Mutating an antibody Fv against acyl carrier protein

A loop proline sits in the middle of this site on an acyl carrier protein from Pseudomonadota, offering its nonpolar ring right beside an aspartate. Nothing here is measured: the structures and the effects on binding all come from prediction.

Target sequence: MMTVSNEAIAQAIAARFNIEESRIVPDASLEDLGFDSLSQVDLAQLLRKKLGVQISDAQLSEVATVGDVLALANGKA

Starting Fv: VH: QVQLQESGPGLVKPSQTLSLTCSFSGFSLSTSPLNFGWIRQPSGKGLEWLAHIYSDDGKRYNPSLKSRLTISKDTSKNQVSLKITSVTAADTAVYFCARLYSVDMYFDDWGQGTLVTVSS VL: DIQMTQSTSSLSASVGDRVTITCRASQDISGFLSWYQQKPGKAVKLLIYYADNLQSGVPSRFSGSGSGTDYTLTISSLQQEDFATYFCLQGYSSPLTFGQGTKLEIK

Predicted complex (target, then binder):
């Protein structure tokens, strides 16, 4: 099974949400990056549809940082 | 293959500013959006991260050195530089530059290191 | 600041042994951990990134594992050239911090 790299995930987030790549670091708060409950749904859909990452909206709603998102995407929670 | 080489003064007197340059080859900063960091190692001791700079010019500094650090890059010269002000004997170390993979936060290619001694 | 502890500073083993080196973080680092090899007079070499990914060109006898706060580097069959000092690095939170190192001595 092909694994999506964290670099690819970060680049997709940067492009989709217009965030500077240097801000997409593991301890970055999703809230500080400008995510709210609606844009987190958009984030989950981006990860599932564009990148093939298995993440539910419920799983994503329970994380606070970019690192938490990446850990979920890679099964390292 | 990316190759990195540090250049430094060798010997610096206390209270002066230490200036380091990292030159790299095998790519160009103008065509390769890469990130770089500086790490040091006092003799017989562990590694200490000092600073890194992102391709978008974002910068991070080790707060233990407070405002003594300045990292910069010069794309036209394929160089990354670090300055450390007001040096003391505690700044005596081998200084490494390394390429940073940003979101995973690891250093894959390292230079050989350059020794800087702070002595009267 | 996240502190990284390598509880063993020095360890002796024979060629062919299975060796494990451990690293513990003072808080959950979500797998943002890498392992490095340092030999005198040589550039530091990356072995493992993001807890368990083997860097290109690194022999397959090296592997990484762990999650949360506890991480392990394993050498499945120790070779003569594996005599070195091994460091972990956490990349989860700034400042980036290294473990103190484990010196591996081969008999």
């Amino acid at each position: 099974m092909m694994t999506v790299s964290n670099e690819a995930i970060a680049q997709a987030i940067a492009a989709r949400f217009n965030i500077e790549e240097s801000r997409i670091v593991p301890d970055a708060s999703l809230e500080d990056l400008g995510f709210d409950s609606l844009s987190q749904v958009d984030l989950a859909q981006l990860l599932r549809k564009k990148l093939g990452v298995q993440i539910s909206d419920a799983q994503l709603s329970e994380v606070a940082t970019v690192g938490d998102v990446l850990a979920l995407a890679n099964g390292k929670a | 293959q990316v190759q990195l080489q540090e250049s430094g003064p060798g010997l610096v007197k206390p209270s002066q500013t230490l200036s380091l340059t990292c030159s790299f080859s095998g790519f160009s900063l103008s065509t390769s959006p890469l990130n770089f960091g500086w790490i040091r190692q006092p003799s017989g001791k562990g590694l200490e991260w000092l600073a890194h700079i992102y391709s978008d010019d974002g910068k991070r500094y080790n707060p233990s050195l407070k405002s003594r650090l300045t990292i910069s890059k010069d794309t036209s010269k394929n160089q990354v530089s670090l300055k450390i002000t007001s040096v003391t004997a505690a700044d005596t170390a081998v200084y490494f530059c390394a390429r940073l993979y940003s979101v995973d936060m690891y250093f894959d290619d390292w230079g050989q290191g350059t020794l800087v001694t702070v002595s009267s | 600041d996240i502190q990284m502890t390598q509880s063993t500073s020095s360890l002796s083993a024979s060629v062919g042994d299975r060796v494990t080196i451990t690293c513990r973080a003072s808080q959950d680092i979500s797998g943002f951990l890498s392992w490095y090899q340092q030999k005198p007079g040589k550039a530091v070499k990356l072995l493992i990134y993001y807890a368990d990914n083997l860097q290109s060109g690194v022999p397959s006898r090296f592997s990484g594992s762990g999650s949360g706060t506890d991480y392990t580097l394993t050498i499945s069959s120790l070779q003569q050239e594996d005599f070195a000092t091994y460091f972990c690095l956490q990349g989860y939170s700034s400042p980036l911090t290294f473990g103190q190192g484990t010196k591996l001595e081969i008999k």

Numbering is sequential along each chain. Antibody residues are marked HC or LC for heavy or light chain, and unmarked residues belong to the target. Each variant is compared with the parent sequence, the best design up to that point.

We begin with HC Asp104→Asn/LC Phe32→Ser/LC Tyr50→Leu/LC Tyr92→His. HC Asp104 hydrogen-bonds to Asn6, and LC Phe32 covers Pro26, Gly67 and Leu70. LC Tyr50 lies against Asn6, Asn74 and Lys76, while LC Tyr92 meets Pro26, Asp27 and Thr65. The variant shows greatly reduced predicted binding and cannot be placed reliably, probably because three aromatic rings leave the interface together.

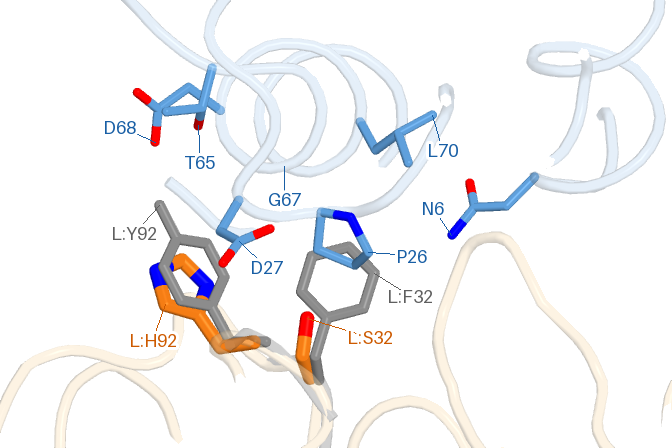
LC Tyr92→His/LC Phe32→Ser overlaid on the parent pose near Pro26 and Asp27, with old side chains gray, new ones orange and target residues blue. Each close-up shows one of several predicted models, with close polar atoms joined by dashes; only those that persist from model to model count as bonds in the text.

In HC Tyr101→Phe/LC Phe32→Tyr/LC Gly91→Thr, the ring over Pro26 changes along with two residues that graze the target, HC Tyr101 at Glu7 and LC Gly91 at Pro26. Predicted binding is far worse than the parent's. No dependable pose emerges, though crowding around the proline is plausible.

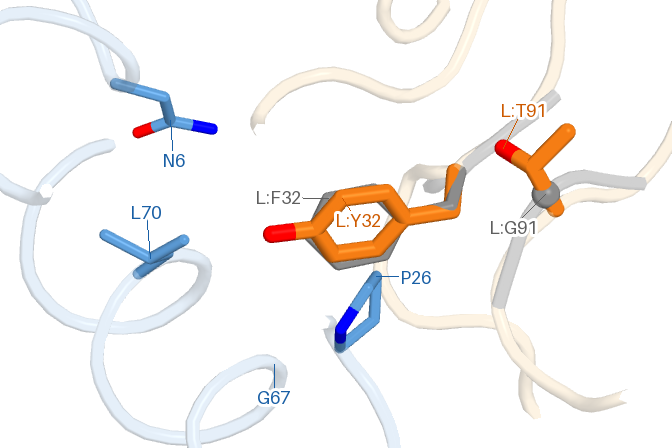
LC Phe32→Tyr/LC Gly91→Thr beside Pro26, Gly67 and Leu70.

As for HC Asp104→Phe/LC Tyr50→Arg/LC Ser93→Ile, which replaces two neighbors of Asn6 and a serine hydrogen-bonded to Asp27, the Fv is expected to bind far worse. Its placement is uncertain, but two polar groups have become hydrocarbon, which may leave their partners unsatisfied.

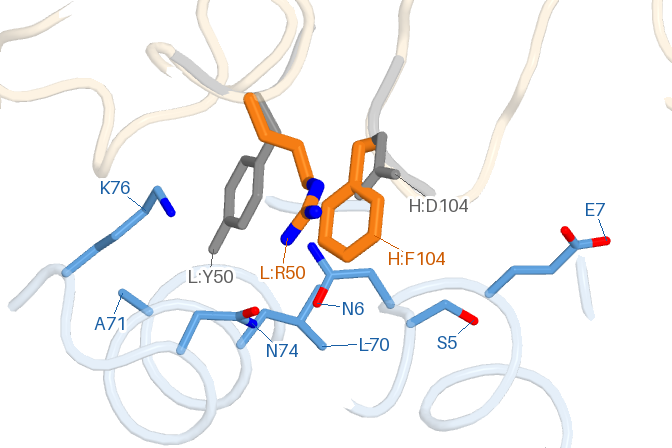
LC Tyr50→Arg/HC Asp104→Phe overlaid on the parent pose near Asn6, Asn74 and Lys76.

HC Tyr54→Leu/HC Asp104→Asn alters a ring resting on Ser22 and the aspartate at Asn6. This variant shows reduced computed binding. The new amide bonds to both Asn6 and Glu7, and HC Arg60 pairs with Asp27. However, the leucine hardly reaches Ser22 and HC Asp56 loses its bond to that residue's backbone, which may outweigh the gains.

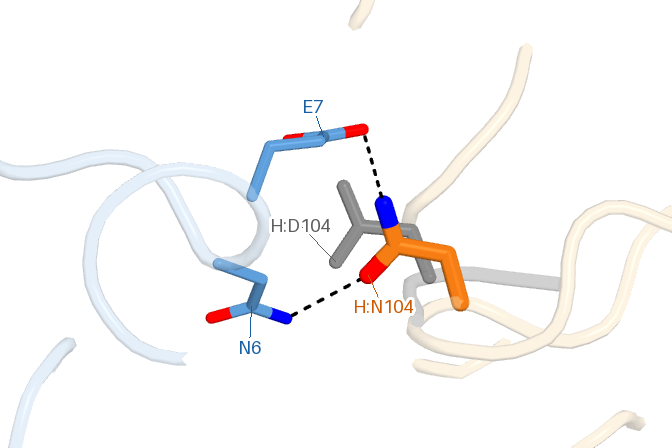
HC Asp104→Asn with Asn6 and Glu7.

Next is HC Arg60→Gly/HC Val103→Phe/HC Asp104→Leu/LC Phe32→Tyr. The arginine skims Ser22, the valine sits against Asn6 and Ala10, and the other two contact Asn6 and Pro26 respectively. Modelled binding falls far below the parent's, with no settled pose. Larger hydrophobic groups may fit poorly against the Asn6 helix.

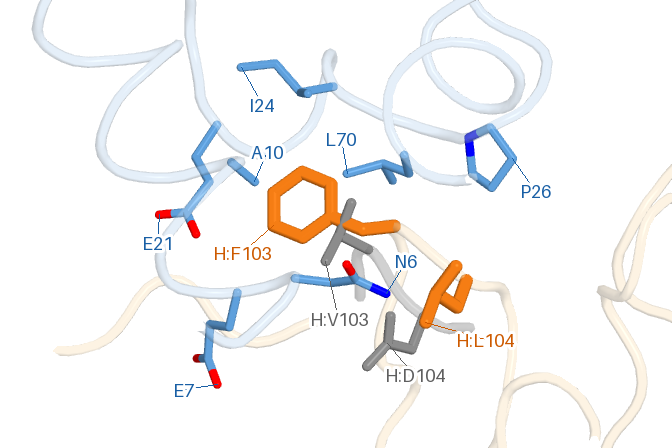
HC Val103→Phe/HC Asp104→Leu near Asn6, Glu7 and Ala10.

HC Ser55→Gly/HC Asp104→Asn/LC Ser30→Lys/LC Tyr92→Asn changes, in order, a serine with no lasting contact, the partner of Asn6, a serine grazing Ala71 and the ring on Pro26 and Asp27. The Fv is predicted to bind better. LC Lys30 forms a salt bridge with Asp68, HC Asn104 and LC Tyr50 both bond to Asn6, and LC Asn92 keeps the backbone bond to Asp27 without the ring's packing. The new charge pair is a likely contributor, although it is not tested alone. All four mutations enter the parent sequence.

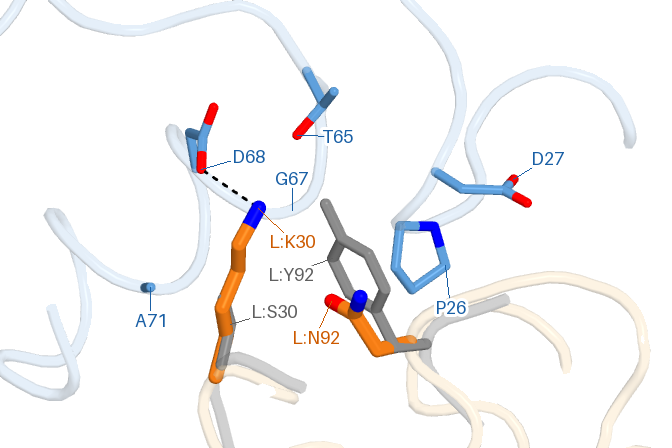
LC Tyr92→Asn/LC Ser30→Lys with Pro26, Asp27 and Asp68.

In HC Pro33→Asp/HC Tyr54→Leu/LC Ser94→Arg, the proline has no regular partner, the tyrosine now rests on Ser22 and Val25, and the serine bonds through its backbone to Asp27. The variant shows improved predicted binding. LC Arg94 keeps that bond and adds a salt bridge to Asp27, while HC Asp33 makes no stable contact and HC Leu54 only light ones. Pairing a second target carboxylate plausibly helps, and all three mutations are carried forward.

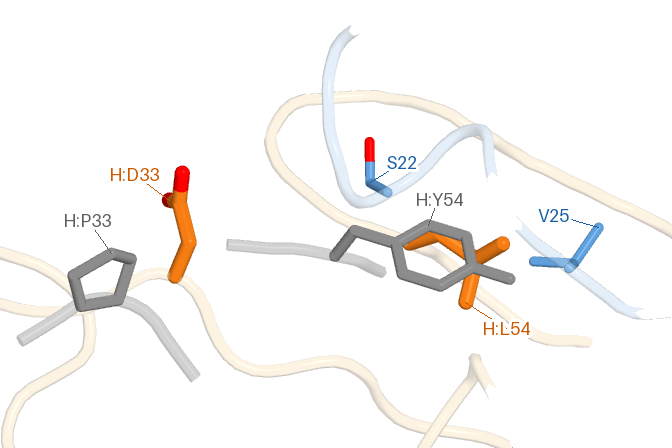
HC Tyr54→Leu/HC Pro33→Asp with Ser22 and Val25.

HC Ser102→Phe/HC Met105→Phe/LC Arg94→Lys replaces a serine skimming Ile24 through Pro26, a methionine lying on Val25 and Pro26, and the arginine at Asp27. Computed binding is far worse than the parent's. Both rings find surface, HC Phe102 reaching Glu21, Ser22 and Val25, but the lysine makes no salt bridge and HC Asn104 loses a bond to Glu7. Extra packing apparently cannot repay those polar losses.

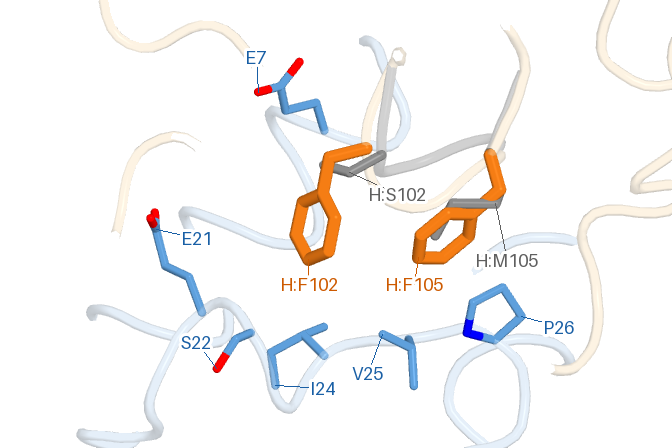
HC Ser102→Phe/HC Met105→Phe near Ser22, Val25 and Pro26, with the parent overlaid on the new pose.

With HC Val103→Phe/LC Gly31→Asp/LC Arg94→Phe, affecting the valine on Asn6 and Ala10, a glycine grazing Lys76 and the partner of Asp27, the Fv is expected to bind far worse. The complex is poorly defined. Phenylalanine cannot form the arginine's salt bridge and may be too large at HC 103.

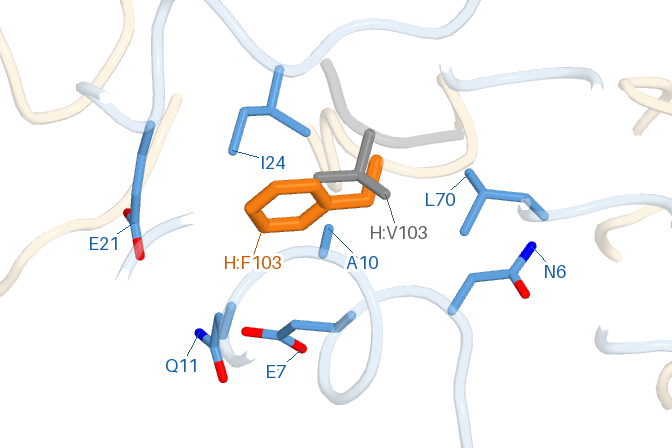
HC Val103→Phe near Asn6, Ala10 and Ile24.

HC Leu29→Ser/HC Tyr101→Gly/HC Asn104→Asp/LC Asn92→Tyr changes two residues without stable contacts, the amide bonded to Asn6 and Glu7, and an asparagine now just brushing Pro26 and Asp27. The variant shows reduced modelled binding. LC Tyr92 gains Gly67 and a hydrogen bond to Asp68, but HC Asp104 bonds only to Asn6, and LC Tyr50 loses its own bond there. A carboxylate cannot donate a hydrogen bond to Glu7, which may explain part of the drop.

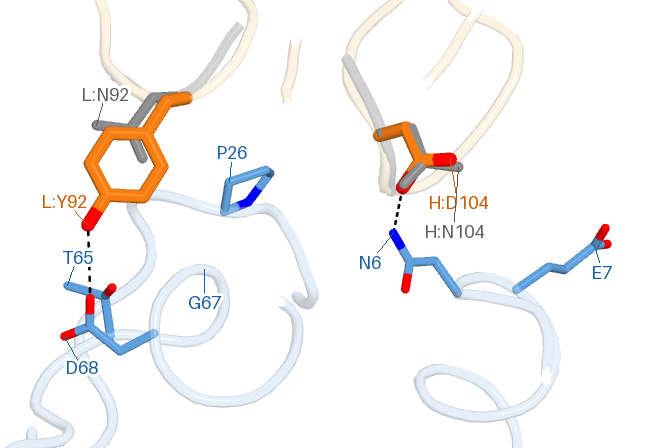
LC Asn92→Tyr/HC Asn104→Asp with Asn6, Glu7, Gly67 and Asp68.

HC Asn104→Arg/LC Phe32→Leu/LC Tyr50→Arg replaces both hydrogen-bond partners of Asn6 and the ring over Pro26. Predicted binding is much weaker than the parent's, and no trustworthy pose remains. Two long cationic side chains may be hard to accommodate around Asn6.

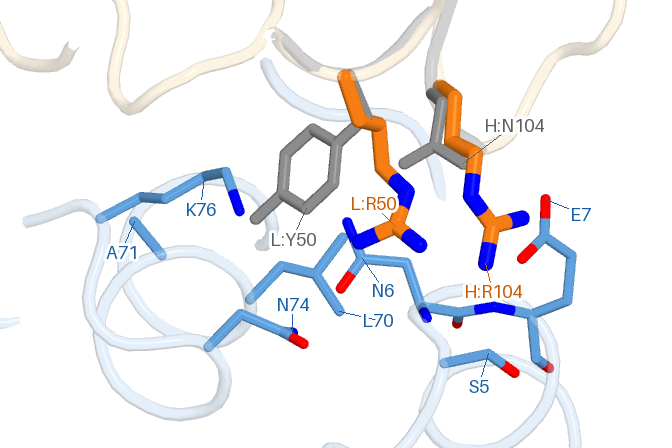
LC Tyr50→Arg/HC Asn104→Arg overlaid on the parent pose near Asn6, Glu7 and Lys76.

As for HC Gly55→Leu/HC Ser102→Val/LC Phe32→Leu/LC Gly91→Ser, which changes that same ring and three small residues lightly touching Ser22 or the Pro26 loop, the Fv ends up with far worse computed binding. LC Leu32 retains Pro26 but misses Gly67 and Leu70. The bonds from HC Asn104 to Glu7 and LC Tyr50 to Asn6 also go, and gains at Ser22 and Val25 seem insufficient to compensate.

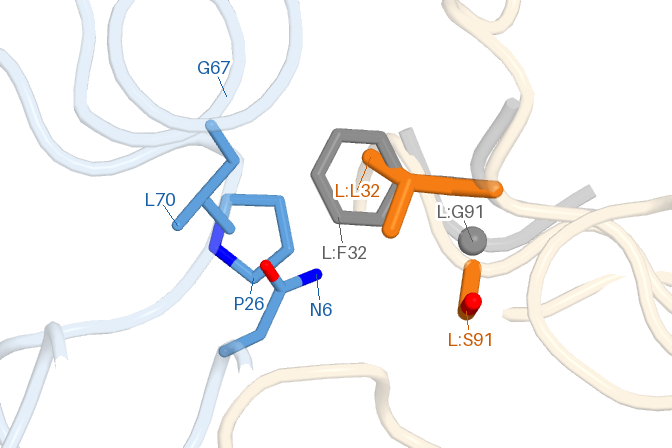
LC Phe32→Leu/LC Gly91→Ser with Pro26, Gly67 and Leu70.

LC Gly31→Tyr/LC Phe32→Thr/LC Asn92→Val alters the ring again, along with glancing contacts to Lys76, Pro26 and Asp27. The variant shows sharply reduced predicted binding. LC Tyr31 engages Ala71 and Lys76, but the threonine covers only Pro26, and the same two hydrogen bonds disappear. This suggests that a ring at the rim cannot stand in for one at the center.

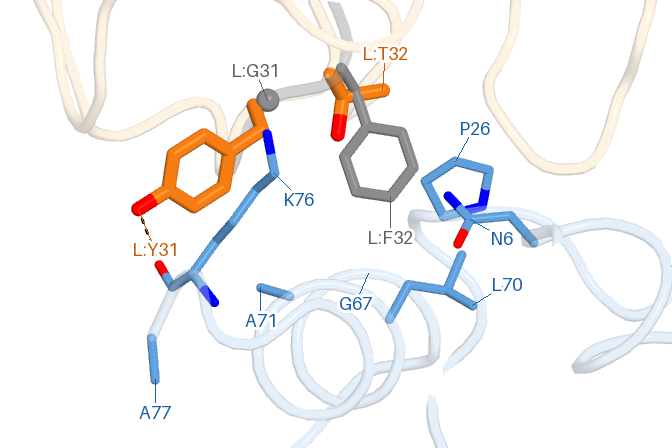
LC Phe32→Thr/LC Gly31→Tyr near Pro26, Leu70, Ala71 and Lys76.

HC Tyr101→Glu/LC Asn92→Tyr replaces a tyrosine with no persistent contact and the asparagine brushing Pro26 and Asp27. Modelled binding is better than the parent's. LC Tyr92 hydrogen-bonds to Asp68, and LC Lys30 gains contact with Ala77. HC Glu101 sits near the like-charged Glu7, so its contacts explain no benefit. The tyrosine may help here because, unlike in its earlier return, the bonds around Asn6 and Glu7 survive. Both mutations are kept.

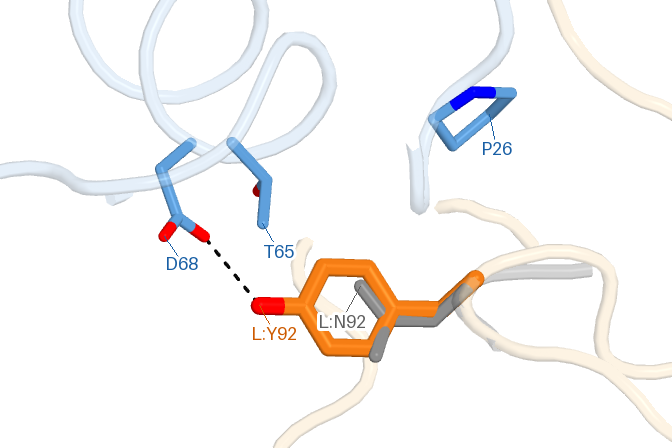
LC Asn92→Tyr with Pro26, Thr65 and Asp68.

HC Ser102→Gly/LC Phe32→Tyr/LC Asp52→Asn/LC Arg94→Leu changes two neighbors of Pro26 and the salt-bridge partners of Lys76 and Asp27. The Fv is expected to bind worse. LC Tyr32 bonds to the Gly67 backbone but leaves Leu70. Both salt bridges vanish, as does that between LC Lys30 and Asp68, probably costing more than HC Arg60 recovers by pairing with Asp27.

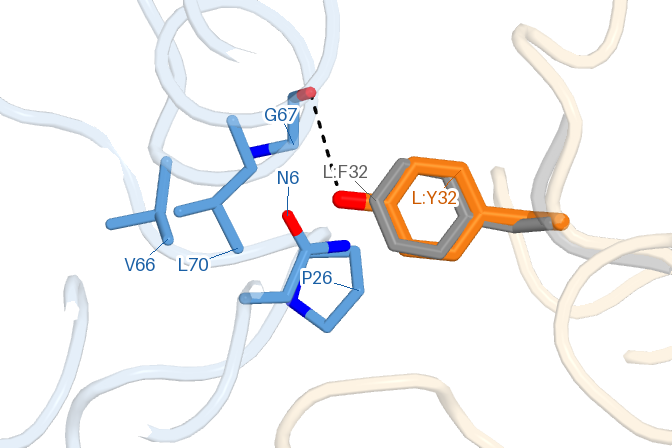
LC Phe32→Tyr beside Pro26, Gly67 and Leu70.

HC Glu101→Asn/HC Tyr106→His/LC Asp52→Glu/LC Arg94→His alters two residues near Glu7 and those same two charged partners. The variant shows essentially unchanged predicted binding, so the parent stays. HC Asn101 bonds to Glu7, LC Glu52 still pairs with Lys76, and LC His94 and HC Arg60 share Asp27. These contacts appear to offset the loss of the LC Lys30 salt bridge and of the bond from LC Tyr50 to Asn6.

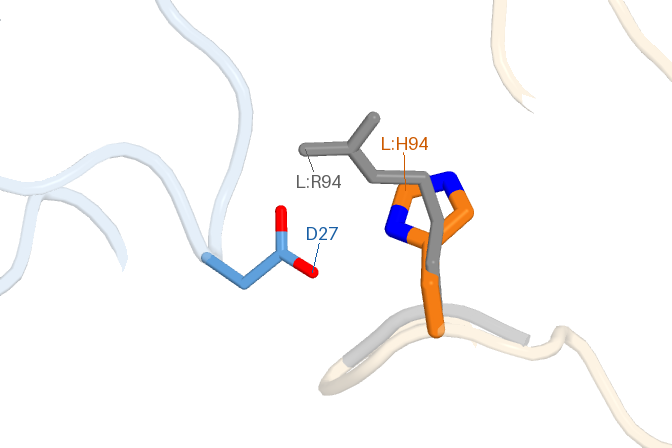
LC Arg94→His with Asp27.

HC Leu54→Tyr/HC Asn104→Asp/LC Lys30→Ser restores three starting residues. The leucine grazes Ser22 and Val25, the asparagine bonds to Asn6 and Glu7, and the lysine contacts Asp68, Ala71 and Ala77. Computed binding is far worse than the parent's. The pose shifts, bringing HC Tyr54 onto Glu21 and Ser22 and HC Asp56 close to the like-charged Glu21. Both bonds to Asp68 are lost, as is the one to Glu7, consistent with these acids helping to orient the Fv.

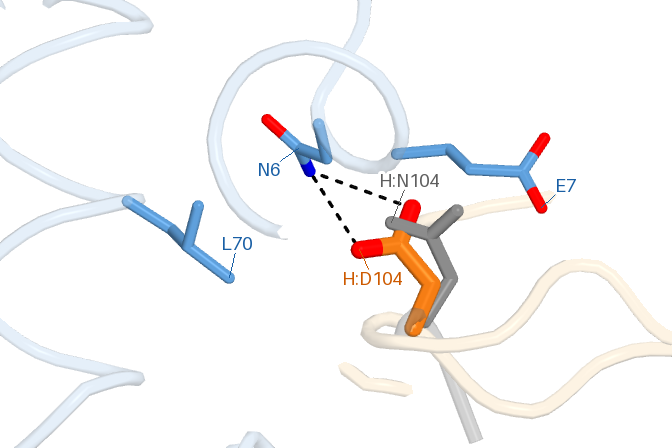
HC Asn104→Asp with Asn6, Glu7 and Leu70.

The best design is therefore the one reached with HC Tyr101→Glu/LC Asn92→Tyr, and it is predicted to bind far better than the start. With LC 92 back to tyrosine, its net mutations are HC Pro33→Asp/HC Tyr54→Leu/HC Ser55→Gly/HC Tyr101→Glu/HC Asp104→Asn/LC Ser30→Lys/LC Ser94→Arg.

Final Fv: VH: QVQLQESGPGLVKPSQTLSLTCSFSGFSLSTSDLNFGWIRQPSGKGLEWLAHILGDDGKRYNPSLKSRLTISKDTSKNQVSLKITSVTAADTAVYFCARLESVNMYFDDWGQGTLVTVSS VL: DIQMTQSTSSLSASVGDRVTITCRASQDIKGFLSWYQQKPGKAVKLLIYYADNLQSGVPSRFSGSGSGTDYTLTISSLQQEDFATYFCLQGYSRPLTFGQGTKLEIK

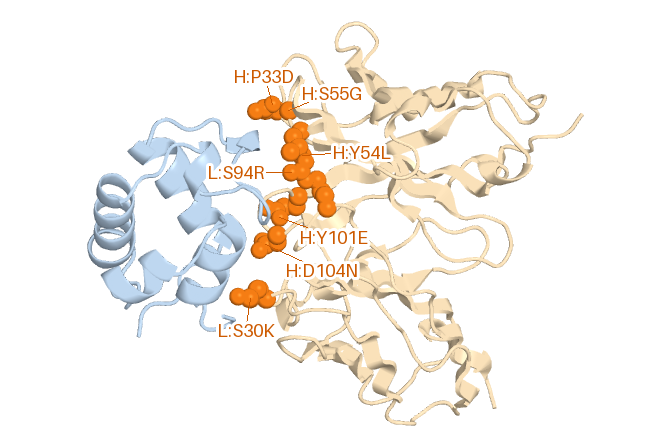
The final complex, with the target pale blue, the Fv pale orange and side chains that differ from the start as orange spheres.

The predictions favor a nonpolar center surrounded by matched polar groups. At the center, LC Phe32 spans Pro26, Gly67 and Leu70, with HC Met105 on Val25 and Pro26. The Asn6 helix is suited by a compact valine at HC 103, an amide at HC 104 that can also donate to Glu7, and the ring and hydroxyl of LC Tyr50. Around the edge, the favored pairings are LC Lys30 and LC Tyr92 with Asp68, LC Arg94 with Asp27, and an acid at LC 52 with Lys76. This edge has some latitude, since histidine at LC 94 is tolerated in a variant where HC Arg60 takes over the salt bridge.

The predictions argue against replacing LC Phe32 or LC Tyr50, placing bulky side chains at HC 103 or HC 104, and making LC 94 hydrophobic. Every variant carries several mutations, so these preferences are inferred from recurring patterns and none is established for a single position.